# Substitutions in a minibinder against an ABM domain-containing protein

The target is an ABM domain-containing protein from unclassified Chloroflexota.

Target sequence: MGENNMVVVQNRITAPASMAERIEHGFGQHSNLNEQPGFVSFKLLKATQAPGVAEDEVLYIASTEWESMEAYEAWRSGDAFARAHSGGQGPMRATLEIFEVKVTR

Starting binder sequence: SSMSERERRILEMFEEIGEELEELLRNPPNLSPERREEYRDAYEEVQVRKEEFLHFGSPKAGEFLERMLEFLASQ

Co-folded model of the target and the binder:
């Protein structure tokens, strides 16, 4: 079937601008994610144009790509992410979004 | 679609340590500027490492958390 089953999982992070270096350093450290079945890639993206972001804030997207939803779910469930953000008022605000890849060129 | 028991315990440690650092920053009687900066640095590091863990399941999270517990115990 030539269907693309890939998914992209993005953690959208808004944080005080003072935390920018720490975020980039933290997400730049290696993990064993490259050894996970079905993991394809990781990118940390920093917004250079984000009209809804305050001047003293930065916006990052930590983006992973997976061969399938099943591969991602075997690695991580979204439930843990929701729990981590429901119990407190940290300086970083994060939203998890999951996308099916419909077209690749 | 389930977090392992180990991962659940690690997430709980991140949350507990983060709450303790937040409380220290909120109620800082007799803190020097240097001590306040140390607590703020630790707090921010915990928050970033927690987000990394949630996204990647970092294999070094346990070592980091042990270092944070030692830091807090020395205060």
């Amino acid at each position: 079937m030539g269907e693309n089953n890939m998914v992209v999982v993005q953690n959208r992070i808004t944080a005080p601008a003072s935390m920018a270096e720490r975020i980039e350093h933290g997400f730049g450290q290696h993990s064993n994610l490259n050894e996970q079945p079905g993991f394809v890639s990781f990118k940390l993206l920093k917004a250079t144009q984000a009209p809804g972001v305050a001047e003293d804030e930065v916006l990052y997207i930590a983006s992973t790509e997976w061969e399938s939803m099943e591969a991602y779910e075997a690695w991580r469930s979204g439930d843990a992410f929701a729990r981590a953000h429901s119990g407190g008022q940290g300086p970083m605000r994060a939203t998890l979004e999951i996308f099916e890849v419909k077209v690749t060129r | 679609s389930s977090m392992s028991e180990r991962e659940r315990r690690i997430l709980e440690m991140f949350e507990e340590i983060g709450e303790e650092l937040e409380e220290l920053l909120r109620n800082p009687p007799n803190l020097s500027p240097e001590r306040r900066e140390e607590y703020r640095d630790a707090y921010e590091e915990v928050q970033v490492r927690k987000e990394e863990f949630l996204h990647f399941g970092s294999p070094k999270a346990g070592e980091f958390l042990e270092r944070m517990l030692e830091f807090l115990a020395s205060q």

None of these binders has been made or tested, and all structures and binding effects are computed predictions.

Mutant 1. M3R replaces a first-helix methionine resting on target Ala80, and F56L replaces a second-helix phenylalanine lying against target Phe27, Leu33, Phe42 and Thr64. The pair is computed to be favorable, and this mutant becomes the template. Arg3 lies against target Trp75 and hydrogen-bonds to its backbone, despite the like charge of target Arg76 nearby. Leu56 keeps the nonpolar contacts except Thr64 and adds a backbone hydrogen bond to target Ser31. The smaller side chain may fit more easily, but either substitution could supply the gain.

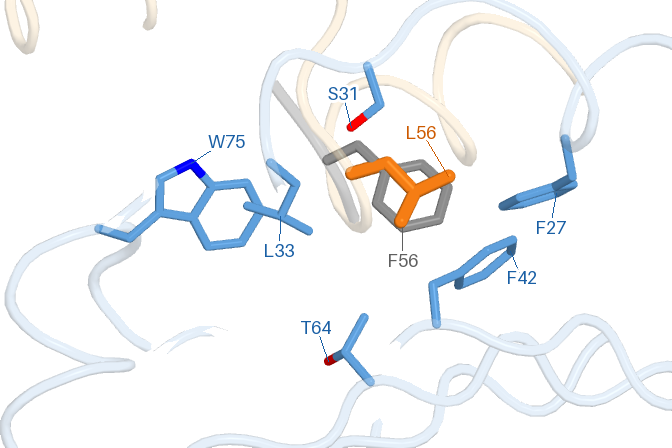
F56L near target Phe27, Leu33 and Phe42, with the old side chain gray, the new one orange and target residues blue. Each close-up shows one of several predicted models, with close polar atoms joined by dashes; the description keeps to bonds found in a majority of the models.

Mutant 2. D41S removes a second-helix salt bridge to target Arg22, while K60R alters a third-helix lysine touching target His30. Predicted binding is about the same, so the template stays. Ser41 hydrogen-bonds to Arg22, and Arg60 finds no lasting partner. Binder Glu44 and Glu45 also pair with Arg22, which may make the charge at position 41 dispensable.

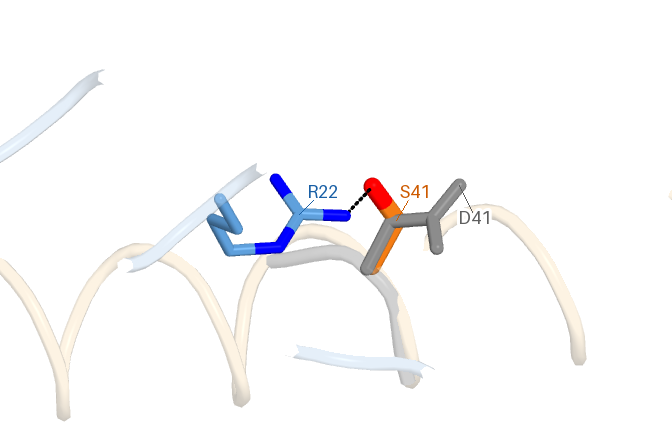
D41S beside target Arg22.

Mutant 3. V48M and E51H both fall in the second helix. Val48 sits against target Arg22, Ile23 and Met92, while Glu51 hydrogen-bonds to target Asn11 and His85 and touches Phe27 and Met92. The mutant comes out behind in the prediction and is dropped. Met48 extends to target Gly26 and Phe27, but His51 retains only Met92. A rigid ring may suit position 51 poorly, though crowding by the methionine is also possible.

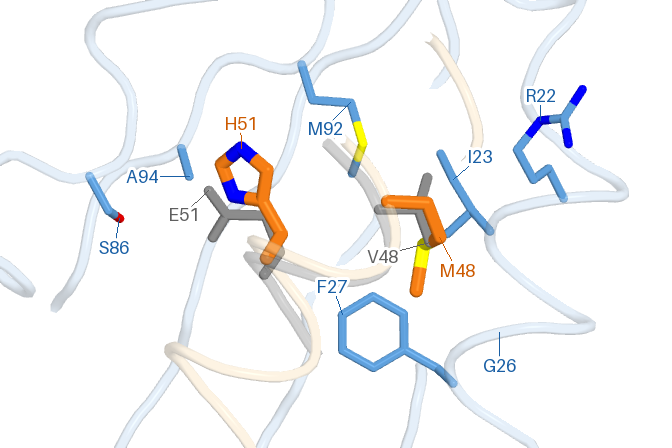
E51H and V48M among target Arg22, Ile23, Phe27 and Met92.

Mutant 4. E44N changes a glutamate that lies along target Met19 and forms a salt bridge with Arg22. G57N and S58N change loop residues that graze target His30, with Gly57 also near Ser31, Trp75 and Arg76. This combination is predicted to bind worse and is set aside. Asn44 stays in contact but loses the charge pairing, Asn57 meets target Trp75, and Asn58 hardly engages. The missing salt bridge is a plausible cost, although the loop substitutions could contribute.

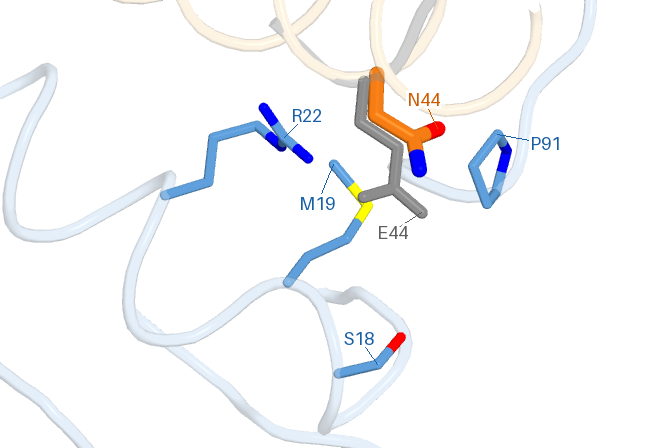
E44N beside target Met19 and Arg22.

Mutant 5. G57T alone puts a side chain on the loop glycine that skims target His30, Ser31, Trp75 and Arg76. The prediction is essentially unchanged, and Gly57 remains. Thr57 leans on Trp75 and hydrogen-bonds to it and to Arg76. These new contacts bring no clear benefit, perhaps because they are offset by lost backbone freedom.

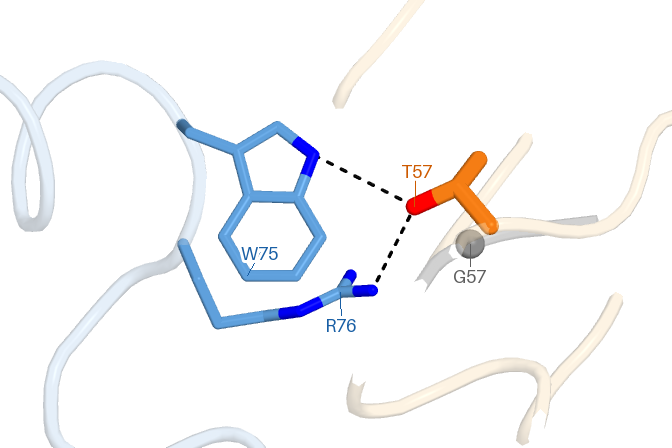
G57T with target Trp75 and Arg76.

Mutant 6. E7I removes a first-helix salt bridge to target Arg76, and D41E lengthens an acid paired with target Arg22. H55K replaces a second-helix histidine that contacts target Val9, Gln10, Asn11 and Ala62, with hydrogen bonds to the Val9 and Ala62 backbones. Together they are computed to be strongly unfavorable and are discarded. The binder cannot be placed reliably, so its new contacts are unknown. Burying a lysine charge against the target's strands may be costly, as may leaving Arg76 without its acid.

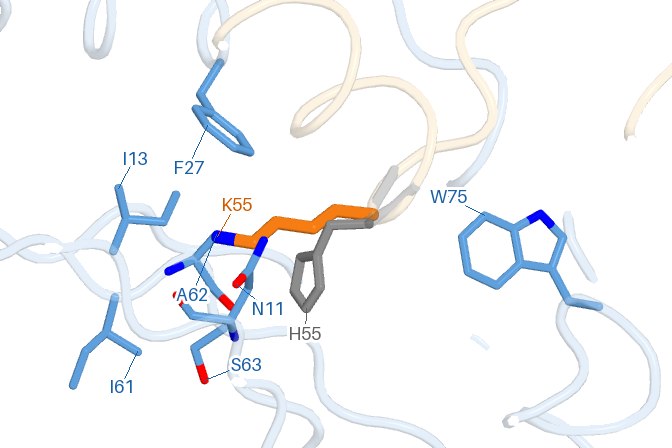
H55K, overlaid on the template's pose, near target Asn11, Phe27 and Ala62.

Mutant 7. L56W enlarges the leucine nestled against target Phe27, Leu33 and Phe42, and S58T adds a methyl group to the serine brushing target His30. The mutant is predicted to bind worse, leaving the template in place. Trp56 keeps the leucine's partners and Thr58 makes no stable contact. Elsewhere, binder Glu45 loses its salt bridge, and binder Lys50 and His55 each give up a hydrogen bond to the target backbone. The bulky indole may be nudging the helix out of position.

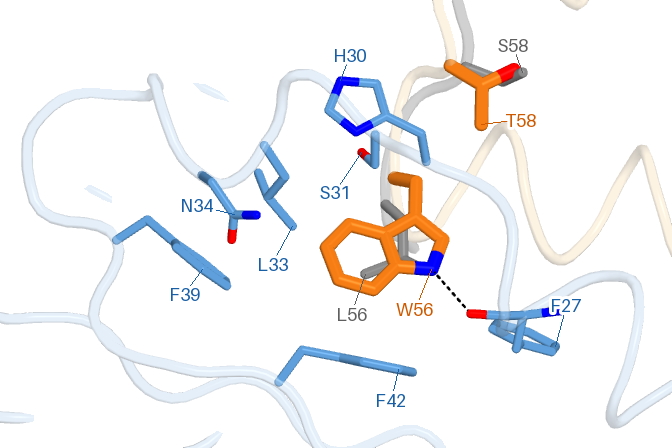
L56W and S58T near target Phe27, His30, Leu33 and Phe42.

Mutant 8. E7D shortens the acid paired with target Arg76, E15R reverses a charge at the fringe of target Arg83 and Ala84, and E45P replaces a salt-bridge partner of target Arg22. The mutant comes out far behind in the prediction and is not kept. No dependable bound arrangement emerges. Proline is a natural suspect because it disrupts helical hydrogen bonding, and Arg15 could also repel target Arg83.

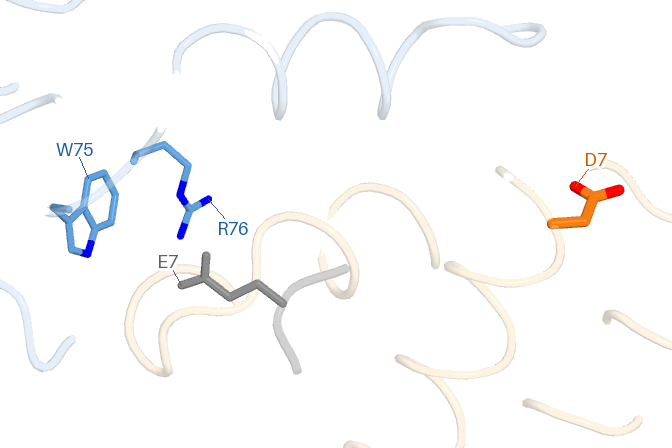
E7D, overlaid on the template's pose, near target Trp75 and Arg76.

Mutant 9. E52V replaces a second-helix glutamate that only brushes target Gly26, Phe27, Gln29 and His30. This single substitution is predicted to bind far better and joins the template. Val52 settles onto Gly26, Phe27 and His30. Binder Arg49 and Ser58 also engage His30, and binder Leu54 reaches target His85. Glycine leaves an open patch on the target helix, which a compact nonpolar side chain can probably cover without the cost of stripping water from a charge.

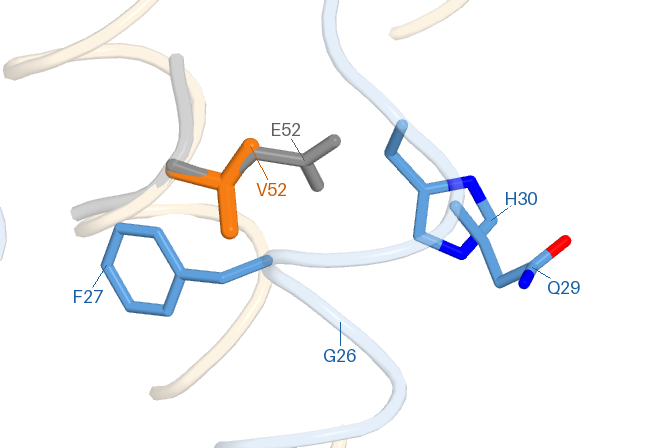
E52V against target Gly26, Phe27, Gln29 and His30.

Mutant 10. P59R exchanges the loop proline that rests on target Asn32. The computed effect is neutral, and the proline stays. Arg59 touches the same asparagine, suggesting that this contact depends little on side-chain chemistry.

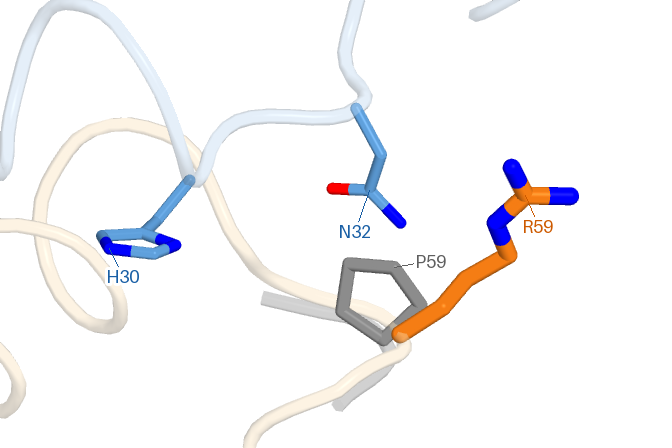
P59R near target His30 and Asn32.

Mutant 11. Y43L replaces a second-helix tyrosine lying on target Pro91, and S58A removes the hydroxyl of a serine that hydrogen-bonds to the target His30 backbone. The mutant comes out level in the prediction and is not adopted. Neither new residue holds a contact, and binder Arg49 loses its hydrogen bond to His30. These peripheral interactions appear to contribute little.

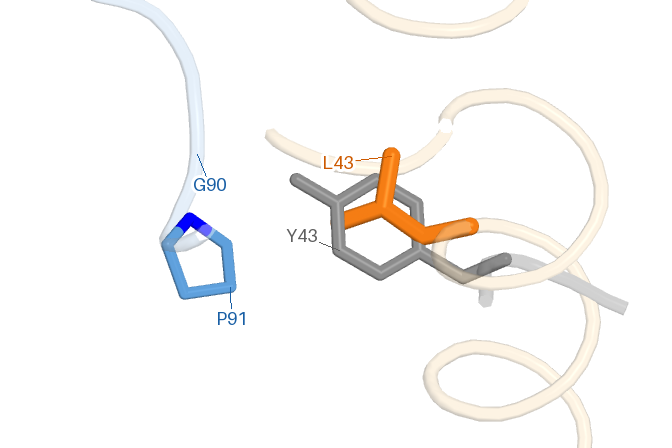
Y43L near target Gly90 and Pro91.

Mutant 12. E7D, now on its own, shortens the glutamate paired with target Arg76. Predicted binding holds steady, and Glu7 is retained. Asp7 still forms the salt bridge, so either acid seems to serve. Although the template has since changed, this points toward E45P or E15R as the trouble in mutant 8.

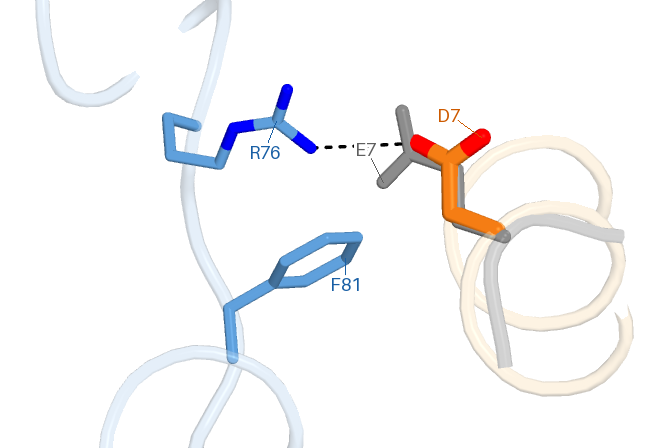
E7D with target Arg76 and Phe81.

Mutant 13. R49Q replaces an arginine hydrogen-bonded to target His30, and E51Y replaces the glutamate contacting target Asn11 and Met92. L56F restores the starting residue where leucine meets target Phe27, Ser31 and Phe42. The set is computed to be strongly unfavorable and is rejected. Gln49 bonds to target Gln29, Tyr51 reaches target Ala94 and the Met92 backbone, and Phe56 touches target Phe27, Leu33 and Phe42. Meanwhile, binder Leu54 loses target Phe81 and His85, and binder Val52 loses His30. Added aromatic bulk may pry the helix away, consistent with mutants 3 and 7.

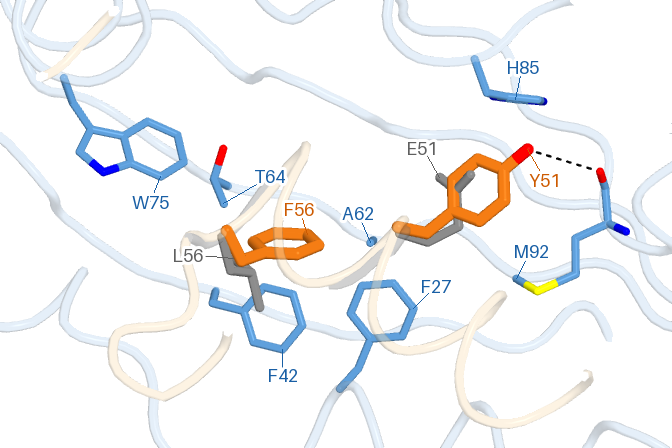
L56F and E51Y among target Phe27, Phe42, His85 and Met92.

Mutant 14. R3F replaces the arginine bonded to the target Trp75 backbone, V52Q replaces the valine covering target Gly26, Phe27 and His30, and G57H fills out the glycine near target Trp75 and Arg76. The mutant is predicted to bind far worse and is abandoned. Its position on the target is too uncertain to assign contacts. Glutamine resembles the original Glu52 and probably undoes the gain from valine, though the two new rings may add to the loss.

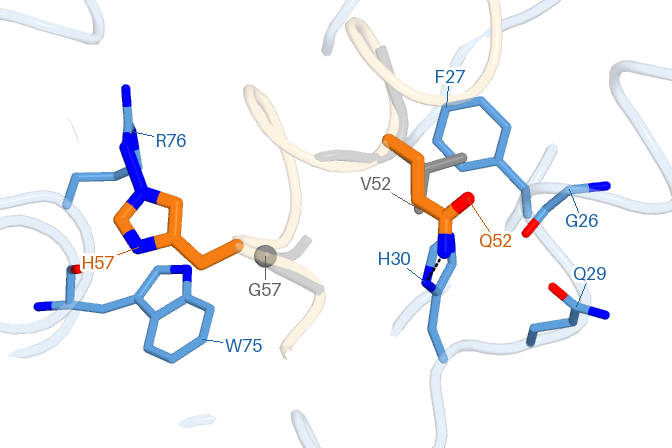
V52Q and G57H near target Gly26, Phe27, Trp75 and Arg76.

Mutant 15. L11T changes a first-helix leucine in light contact with target Ala84, and F53L changes a second-helix phenylalanine whose backbone hydrogen-bonds to target Arg76. The pair comes out behind in the prediction, so neither is kept. Thr11 touches Ala84 and the backbone bond survives, but binder Leu54 loses target His85, and hydrogen bonds to target His30 disappear. The direct contacts do not explain the result; the smaller residues may support the binder's helices less well.

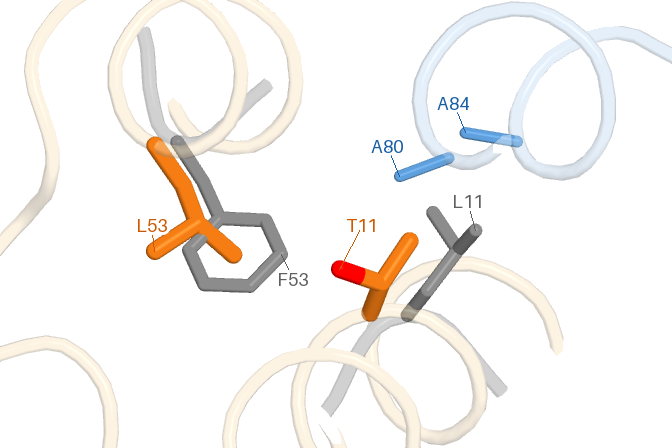
F53L and L11T with target Ala80 and Ala84.

Mutant 16. Q47A trims a glutamine skirting target Gln89, Pro91 and Met92. E51Q neutralizes the acid contacting target Asn11 and Met92, and H55V replaces the histidine set against target Val9, Gln10, Asn11 and Ala62. The mutant is predicted to bind better and becomes the template. Ala47 rests on Pro91, while Gln51 lies against target Ile13, Phe27 and Met92 and hydrogen-bonds to Gln89. Val55 fits among target Asn11, Phe27, Phe42 and Ala62. Smaller or uncharged residues probably suit this largely nonpolar surface, but their separate contributions are unknown.

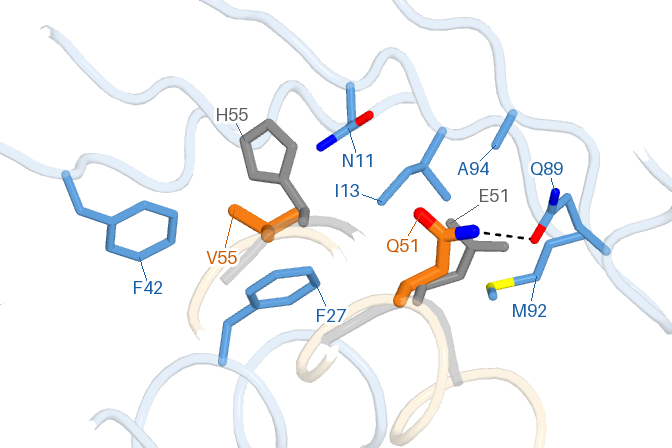
H55V and E51Q among target Asn11, Ile13, Phe27, Phe42 and Met92.

Mutant 17. L11K puts a charge where leucine now meets target Ala80, Phe81 and Ala84. V52L enlarges the valine on target Gly26 and Phe27, and F53Y adds a hydroxyl to the residue contacting target Arg76 and Phe81. The combination is computed to be unfavorable, and the template stands. Leu52 keeps its partners, but Lys11 trades its nonpolar contacts for a salt bridge to target Asp79. Tyr53 loses both Phe81 and the backbone bond to Arg76. The new charge pair probably cannot repay the disruption around Phe81.

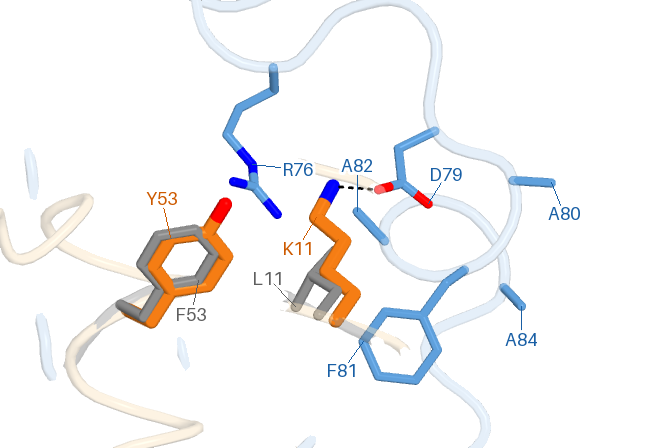
L11K and F53Y near target Arg76, Asp79, Ala80 and Phe81.

Mutant 18. E45D shortens an acid paired with target Arg22, and Q51A truncates the glutamine touching target Ile13, Phe27, Gln89 and Met92. V55T introduces a hydroxyl amid target Asn11, Phe27, Phe42 and Ala62. The prediction shows no appreciable change, so none is carried forward. Asp45 keeps the salt bridge, Ala51 touches only Phe27, and Thr55 preserves valine's shape while hydrogen-bonding to Asn11. Position 51 may depend more on avoiding bulk than on any particular contact.

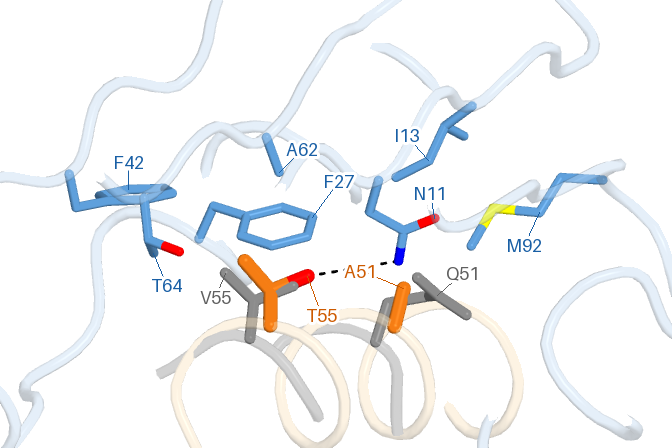
V55T and Q51A among target Asn11, Phe27, Phe42 and Met92.

Mutant 19. L54Q replaces a leucine that lies against target Phe81, Ala84 and His85 and whose backbone hydrogen-bonds to target Arg76. It is computed to be about neutral, and Leu54 stays. Gln54 keeps only the backbone bond and several first-helix contacts fade, while binder Arg3 regains its bond to the target Trp75 backbone. The contacts do not readily explain why so much can be lost at so little cost.

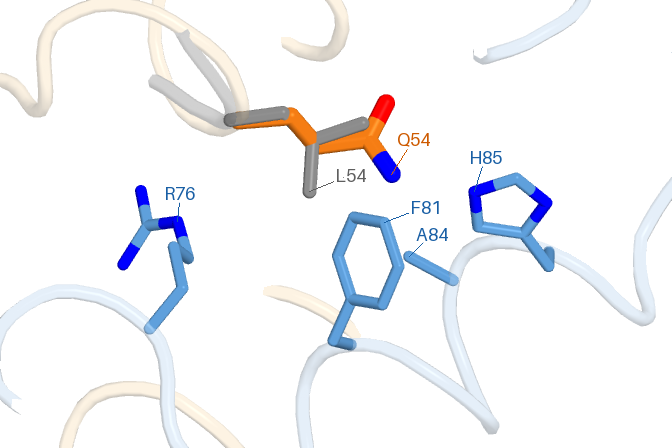
L54Q near target Arg76, Phe81, Ala84 and His85.

The best design overall is mutant 16, which carries M3R, Q47A, E51Q, E52V, H55V and F56L. It is predicted to bind far better than the starting design, with a confidently modelled interface.

Final binder sequence: SSRSERERRILEMFEEIGEELEELLRNPPNLSPERREEYRDAYEEVAVRKQVFLVLGSPKAGEFLERMLEFLASQ

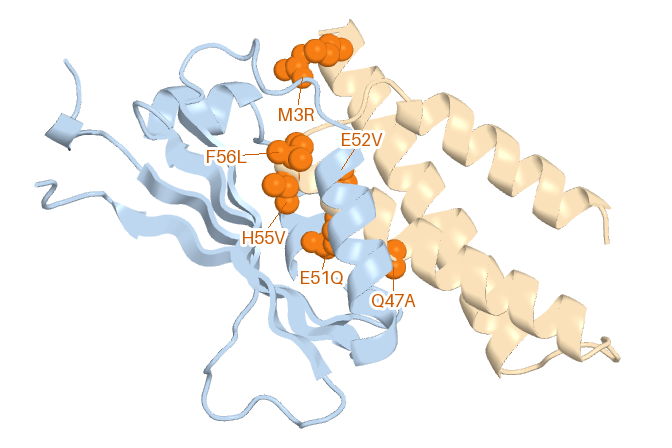
The final complex, with the target pale blue, the binder pale orange and side chains that differ from the start as orange spheres.

The predictions favor a binder whose second helix presents compact, uncharged side chains to the surface around target Phe27. The clearest preference is for valine at binder position 52, over target Gly26 and Phe27. Valine or threonine suits position 55, against the target's strands, and leucine suits position 56, beside target Phe42. Glutamine or alanine is accommodated at position 51, with Ala47 and Val48 continuing the contact along the helix.

Around this center, the predictions favor keeping binder Leu11 and Phe53 near target Phe81, an acid at position 7 for target Arg76, and acids at 44 and 45 for target Arg22. Binder positions 41, 43, 54, 59 and 60 appear more forgiving, and extra hydrogen bonds from position 57 bring no predicted gain. Glutamate at 52 is best avoided. On weaker evidence from combined substitutions, so are glutamine at 52, rings at 51, large aromatics at 56, lysine at 11 or 55, and proline within the second helix.